# Nanobody variants against Baculoviral IAP repeat-containing protein 5

The target is isoform 2 of Baculoviral IAP repeat-containing protein 5.

Target sequence: MGAPALPQIWQLYLKNYRIATFKNWPFLEDCACTPERMAEAGFIHCPTENEPDLAQCFFCFKELEGWEPDDNPIEEHRKHSPGCAFLTVKKQMEELTVSEFLKLDRQRAKNKIVCMIENKD

Starting nanobody, numbered sequentially rather than by an antibody scheme: ELQLVESGGGLVQAGGSLTVSCAASGFTVSTVVMGWSRQAPGKERELVAYIFPSGLTLYEDTVKGRFTISRDNAKNTLYLQMNSLKPEDTAMYYCARIETDEGGTYYWGQGTQVTVSG

All structures are computer models, and all effects on binding are predictions drawn from them rather than measurements.

## P53I, L58V and D101T

In the starting binder, CDR2 residue P53 rests on target W10, and L58 lies against target M93 and F101. D101, in CDR3, only grazes target I9 and R108. The mutant carrying P53I, L58V and D101T is predicted to bind far worse. It has no reliable pose, so its contacts are unknown. Valine may be too short to replace leucine, but any of the changes could be responsible.

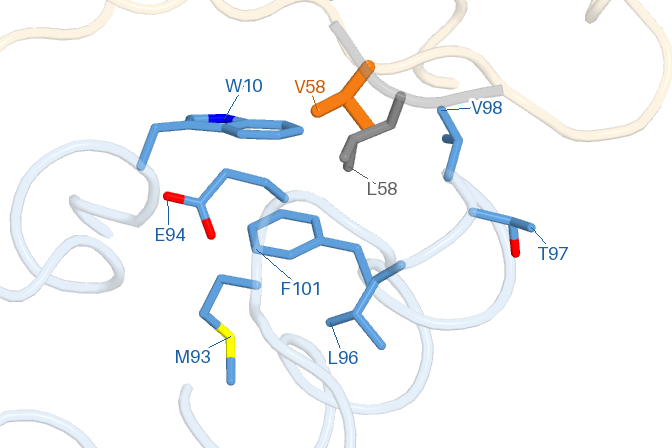
L58V near target M93, V98 and F101, with the old side chain in gray, the new one in orange and target residues in blue. Only one of the repeated predictions is pictured each time, with dashes for its possible hydrogen bonds; the text counts only contacts that most of the models share.

## L58R and E102D

L58R puts a charge where leucine meets target M93 and F101, while E102D shortens the CDR3 side chain lying against target K112. Predicted binding is far worse than for the starting design. The complex cannot be modelled with confidence, possibly because arginine is costly to bury among nonpolar side chains.

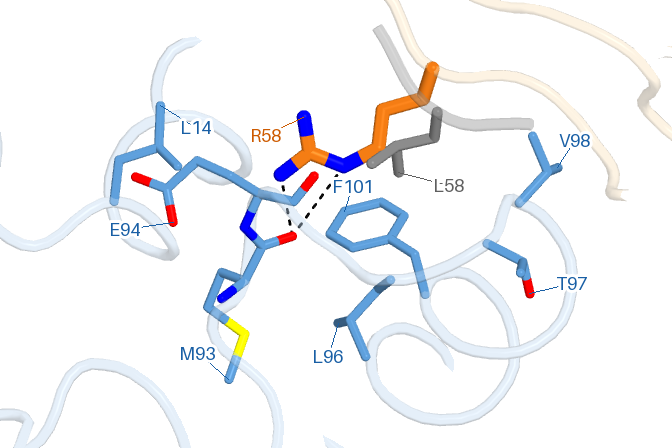
L58R beside target M93, L96, V98 and F101.

## D101E and E102F

D101E lengthens the acid that skims target I9 and R108, and E102F substitutes an aromatic ring for the glutamate on target K112. This mutant is predicted to bind better and becomes the best design so far, with both changes carried forward.

Binder E101 forms a salt bridge with target K112 and a backbone hydrogen bond to R108. Binder F102 covers target K112 and M116, although framework L47 loses touch with target L102. The longer acid probably reaches the lysine's charge more easily, while the ring suits methionine and the lysine's hydrocarbon stem. The share due to each change is unknown.

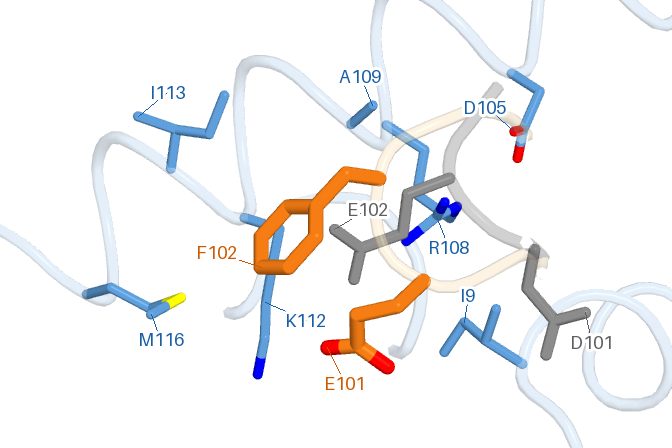
D101E and E102F alongside target R108, K112 and M116.

## P53N and Y59W

P53N replaces a proline that now contacts target Q11. Y59W enlarges a CDR2 residue whose backbone hydrogen-bonds to that of target V98. The pair is predicted to bind worse than the best design so far. Binder N53 meets target L6 instead, W59 keeps the backbone bond, and F102 parts from target K112. Losing proline's rigidity may shift the loop, though the bulkier tryptophan could also contribute.

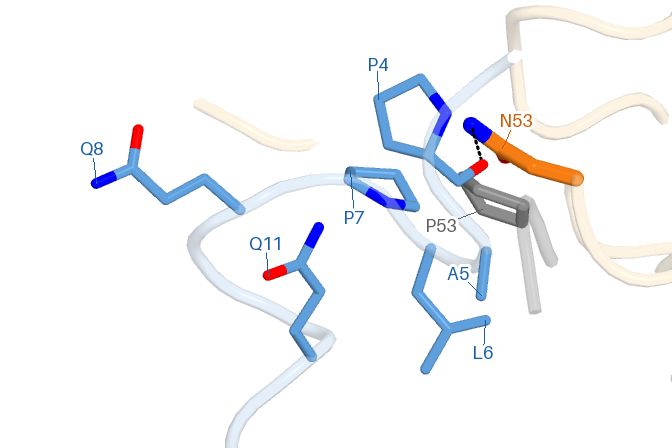
P53N with target L6, Q8 and Q11.

## T100E

Binder T100, in CDR3, touches target Q8 and W10 and makes a backbone hydrogen bond to R108. With T100E, predicted binding is about the same, and threonine stays. The glutamate contacts target P7, I9 and W10 and hydrogen-bonds to the backbone of Q8, I9 and W10. However, binder E101 loses its bond to target R108, and binder F102 leaves target K112. The gains and losses plausibly cancel.

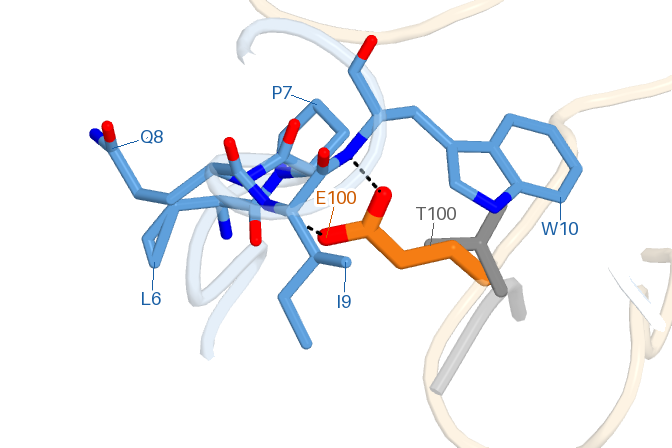
T100E next to target P7, Q8, I9 and W10.

## P53K, S54R and Y59P

P53K and S54R introduce long, positive side chains where the binder meets target Q11 and Y17, respectively. Y59P alters the residue paired with the backbone of target V98. This combination is predicted to bind far worse, and no trustworthy pose emerges. Proline lacks an amide hydrogen and restricts the backbone, so it could disrupt that pairing. The adjacent charges may also be hard to accommodate.

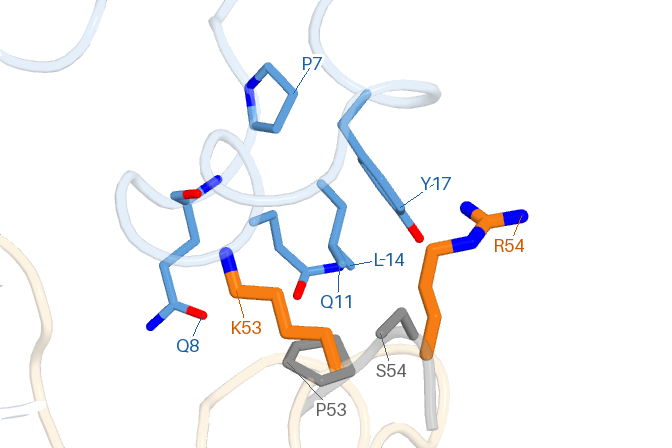
S54R and P53K, overlaid on the earlier design's pose, near target Q11, L14 and Y17.

## Y59N, G104S and Y106L

Y59N removes the ring from the residue bonded to the backbone of target V98. In CDR3, G104S changes a glycine with no consistent target contact, and Y106L replaces a tyrosine that brushes target W10 and L102. The mutant is predicted to bind much worse. Binder N59 retains the backbone bond, neither S104 nor L106 steadily engages the target, and E101 loses its bond to target R108. These modest differences do not explain so large a decline.

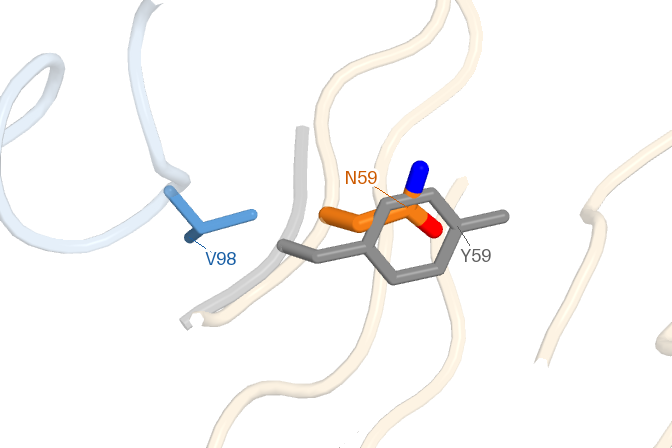
Y59N beside target V98.

## F52T

F52T exchanges the CDR2 ring that lies against target W10 and F101 for a small polar side chain. This change alone makes predicted binding far worse. No dependable pose is available, but threonine probably cannot supply the broad nonpolar surface that phenylalanine offers to these aromatic residues.

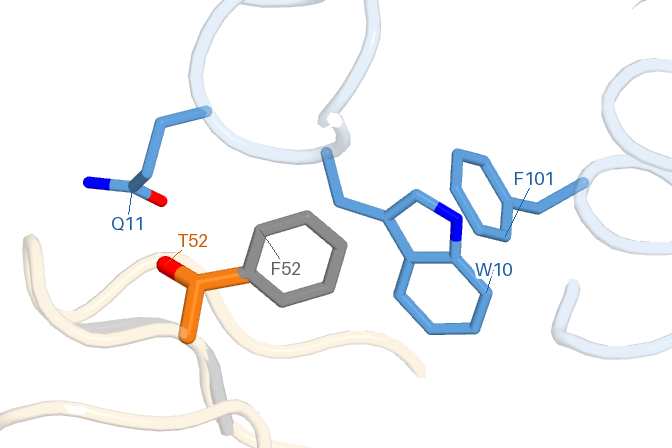
F52T, placed on the earlier design's pose, with target W10, Q11 and F101.

## P53S, Y59W and E101V

P53S changes the contact with target Q11, Y59W the backbone partner of target V98, and E101V the residue bonded to target R108 and K112. The result is predicted to bind far worse. The binder adopts a different pose, in which S53 and W59 make no lasting contact and V101 sits on target W10, V98 and F101. Trading the salt bridge for a nonpolar side chain may help draw CDR3 toward this hydrophobic patch.

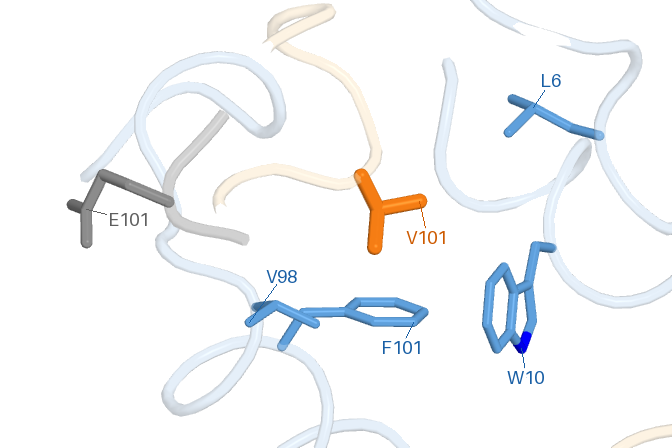
E101V near target W10, V98 and F101, with the earlier binder superimposed on the mutant's pose.

## V33T and P53V

V33T introduces a hydroxyl at the CDR1 position touching target W10, and P53V replaces the proline on target Q11. Predicted binding is essentially unchanged, and neither change is kept. Both new residues retain the old partners. Threonine has nearly the shape of valine, and valine is compact like proline, which may explain the tolerance.

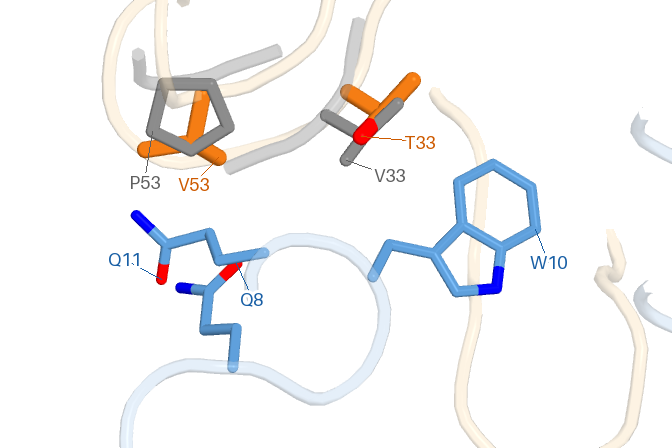
V33T and P53V with target Q8, W10 and Q11.

## V33L

V33L places a longer nonpolar side chain at the same contact with target W10. The mutant is predicted to bind worse. Binder L33 only grazes target F101, while binder Y50, P53 and S54 lose their contacts with target W10, Q11 and Y17, respectively. Since threonine appears acceptable here, leucine's size or shape is the likely problem, displacing the neighboring CDR2.

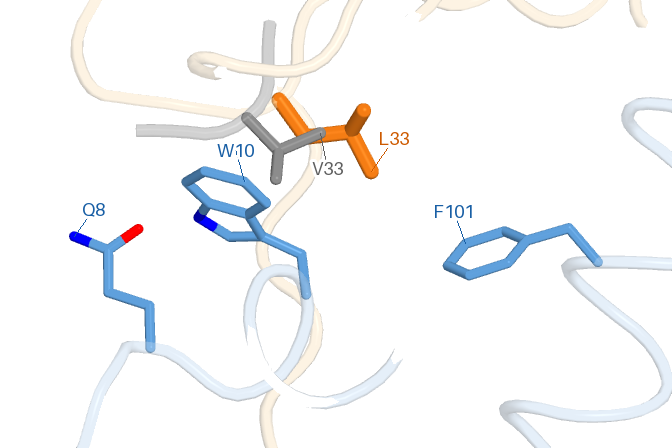
V33L near target Q8, W10 and F101.

## V33T, P53V and T100D

V33T and P53V again alter the contacts with target W10 and Q11. They are joined by T100D, at the threonine that meets target Q8, W10 and R108. This mutant is predicted to bind about as well as the best design so far, which is retained.

Binder D100 hydrogen-bonds to the backbone of target I9 and W10 and keeps the bond to R108. Binder T33 stays on target W10, and V53 reaches target Q8 as well as Q11. The added bonds may only repay the cost of stripping water from the acid.

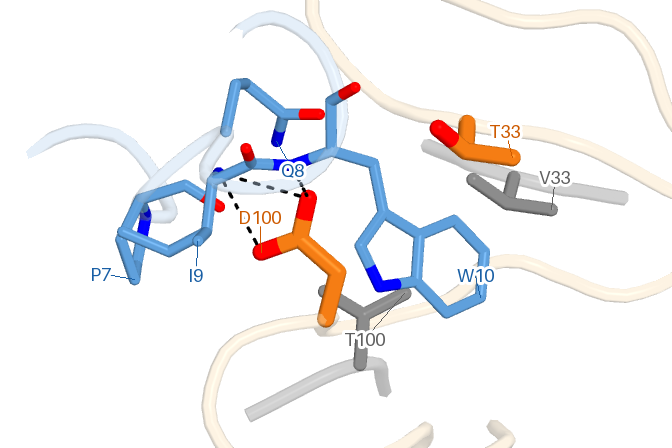
T100D and V33T beside target Q8, I9 and W10.

## L58R and F102M

L58R replaces the leucine on target F101, and F102M substitutes a flexible chain for the ring on target K112 and M116. Binding is predicted to be far worse, with no reliable placement of the binder. Both mutants containing L58R behave this way, which suggests that charge is unwelcome there, although both also alter binder position 102.

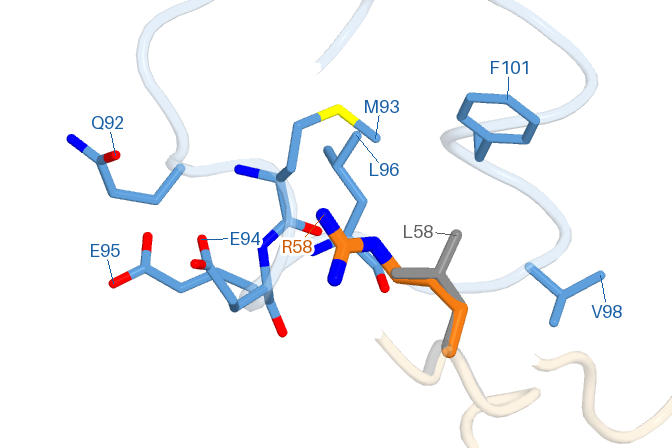
L58R, overlaid on the earlier design's pose, among target M93, L96 and F101.

## I98L and G103A

In CDR3, I98L moves the branch point of a side chain resting on target W10. G103A adds a methyl group to a glycine in light contact with target W10, D105, R108 and A109. Together they are predicted to bind worse. Binder L98 shifts to target F101 and L102, and A103 just reaches target A109. Binder Y50 loses target W10, and E101 loses its bond to target R108. Either change might reshape the loop unfavorably.

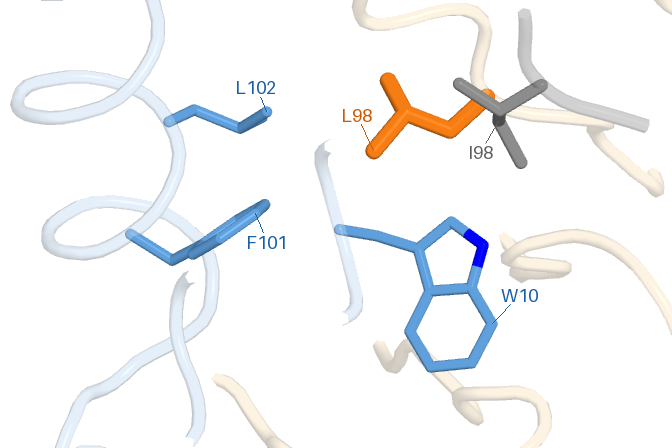
I98L with target W10, F101 and L102.

## I98V

I98V trims one carbon from the binder isoleucine on target W10. The mutant is predicted to bind better and is now the best design so far. The valine still contacts target W10 and adds a backbone hydrogen bond to Q8, while binder L58 gains contact with target M93. A smaller side chain with the same branching may let the backbone settle closer to the target.

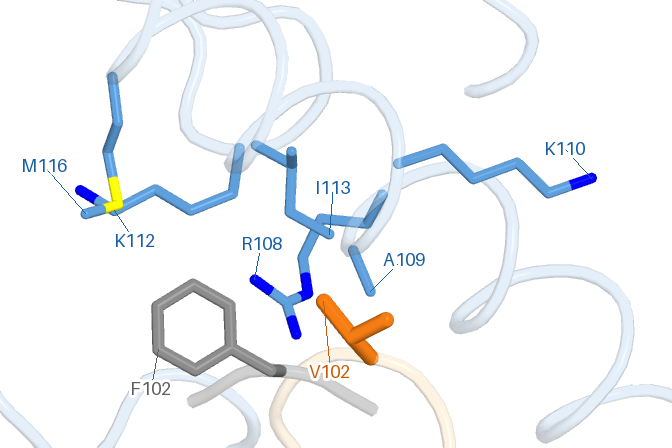
F102V, placed on the earlier design's pose, near target K112, I113 and M116.



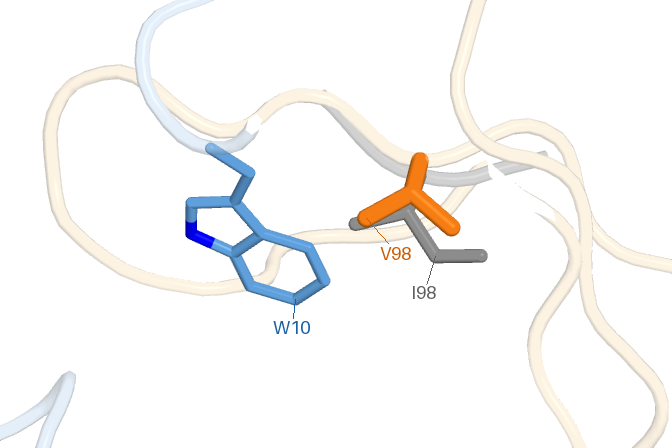
I98V against target W10.

## P53K and F102V

This mutant precedes I98V in the series and is compared with the design carrying only D101E and E102F. P53K replaces the proline on target Q11, and F102V shrinks the ring on target K112 and M116. It is predicted to bind far worse and yields no credible pose. Lost nonpolar coverage, a poorly accommodated lysine or both may be responsible.

## L56F, V98I and G104P

Starting from the I98V design, L56F enlarges the CDR2 residue on target M93 and E94. V98I restores isoleucine where binder valine meets target Q8 and W10, and G104P replaces a glycine that skims target W10 and D105. The combination is predicted to bind better and becomes the best design so far.

Binder F56 extends to target L14 while keeping M93 and E94, P104 rests on target W10, and S54 gains a hydrogen bond to target Q11. Binder I98 now only brushes target Q8 and W10. Wider nonpolar contact and a stiffer CDR3 are plausible reasons, but no single change can be credited.

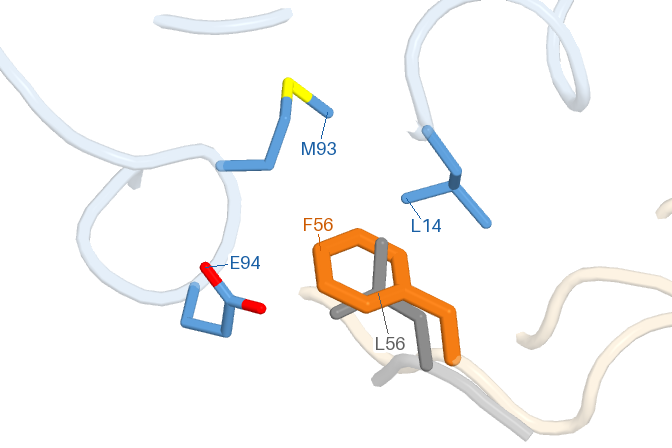
L56F beside target L14, M93 and E94.

## L58A and F102V

L58A shortens the leucine on target L96 and F101, and F102V removes the ring from target K112 and M116. Predicted binding is far worse. Binder A58 scarcely reaches target L96 and V98, and F52 loses target F101. Binder V102 contacts target I113 instead of its former partners and makes a backbone bond to R108. The smaller side chains probably leave both patches underfilled.

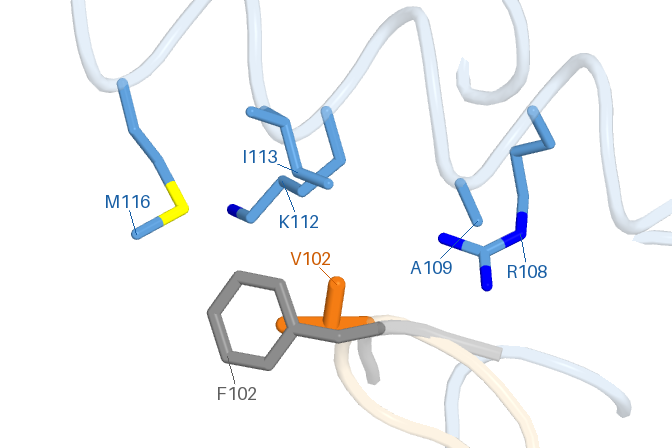
F102V with target R108, K112, I113 and M116.

## Final design and target preferences

The best design overall carries L56F, D101E, E102F and G104P and is predicted to bind far better than the start, with a confidently modelled interface.

Final sequence: ELQLVESGGGLVQAGGSLTVSCAASGFTVSTVVMGWSRQAPGKERELVAYIFPSGFTLYEDTVKGRFTISRDNAKNTLYLQMNSLKPEDTAMYYCARIETEFGPTYYWGQGTQVTVSG

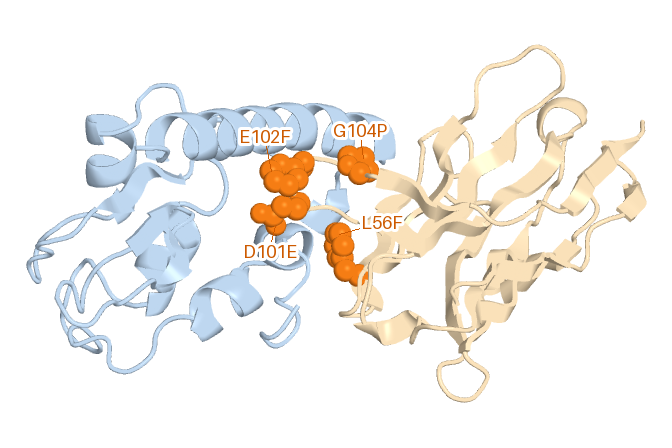
The final complex, with the target in pale blue, the binder in pale orange and side chains that differ from the start as orange spheres.

The predictions favor a nonpolar core around target W10 and F101, formed by binder V33, Y50, F52, L58 and P104. The evidence is most direct for an aromatic ring at binder position 52 and a compact, branched side chain at 33. Leucine at 58 also appears important, although it is never changed alone. Valine at binder position 98 helps in isolation but is untested alongside F56 and P104.

Around this core, the favored binder places F56 against target L14, M93 and E94, E101 beside the charge of target K112, and F102 over target K112 and M116. Binder Y59 pairs with the backbone of target V98, and framework E60 hydrogen-bonds to target S99.

The predictions argue against threonine at binder position 52 and leucine at 33. On the evidence of combined changes, they also disfavor charged or smaller residues at 58, lysine at 53, valine at 101 or 102, and replacement of Y59. An acid at binder position 100 adds hydrogen bonds without improving predicted binding.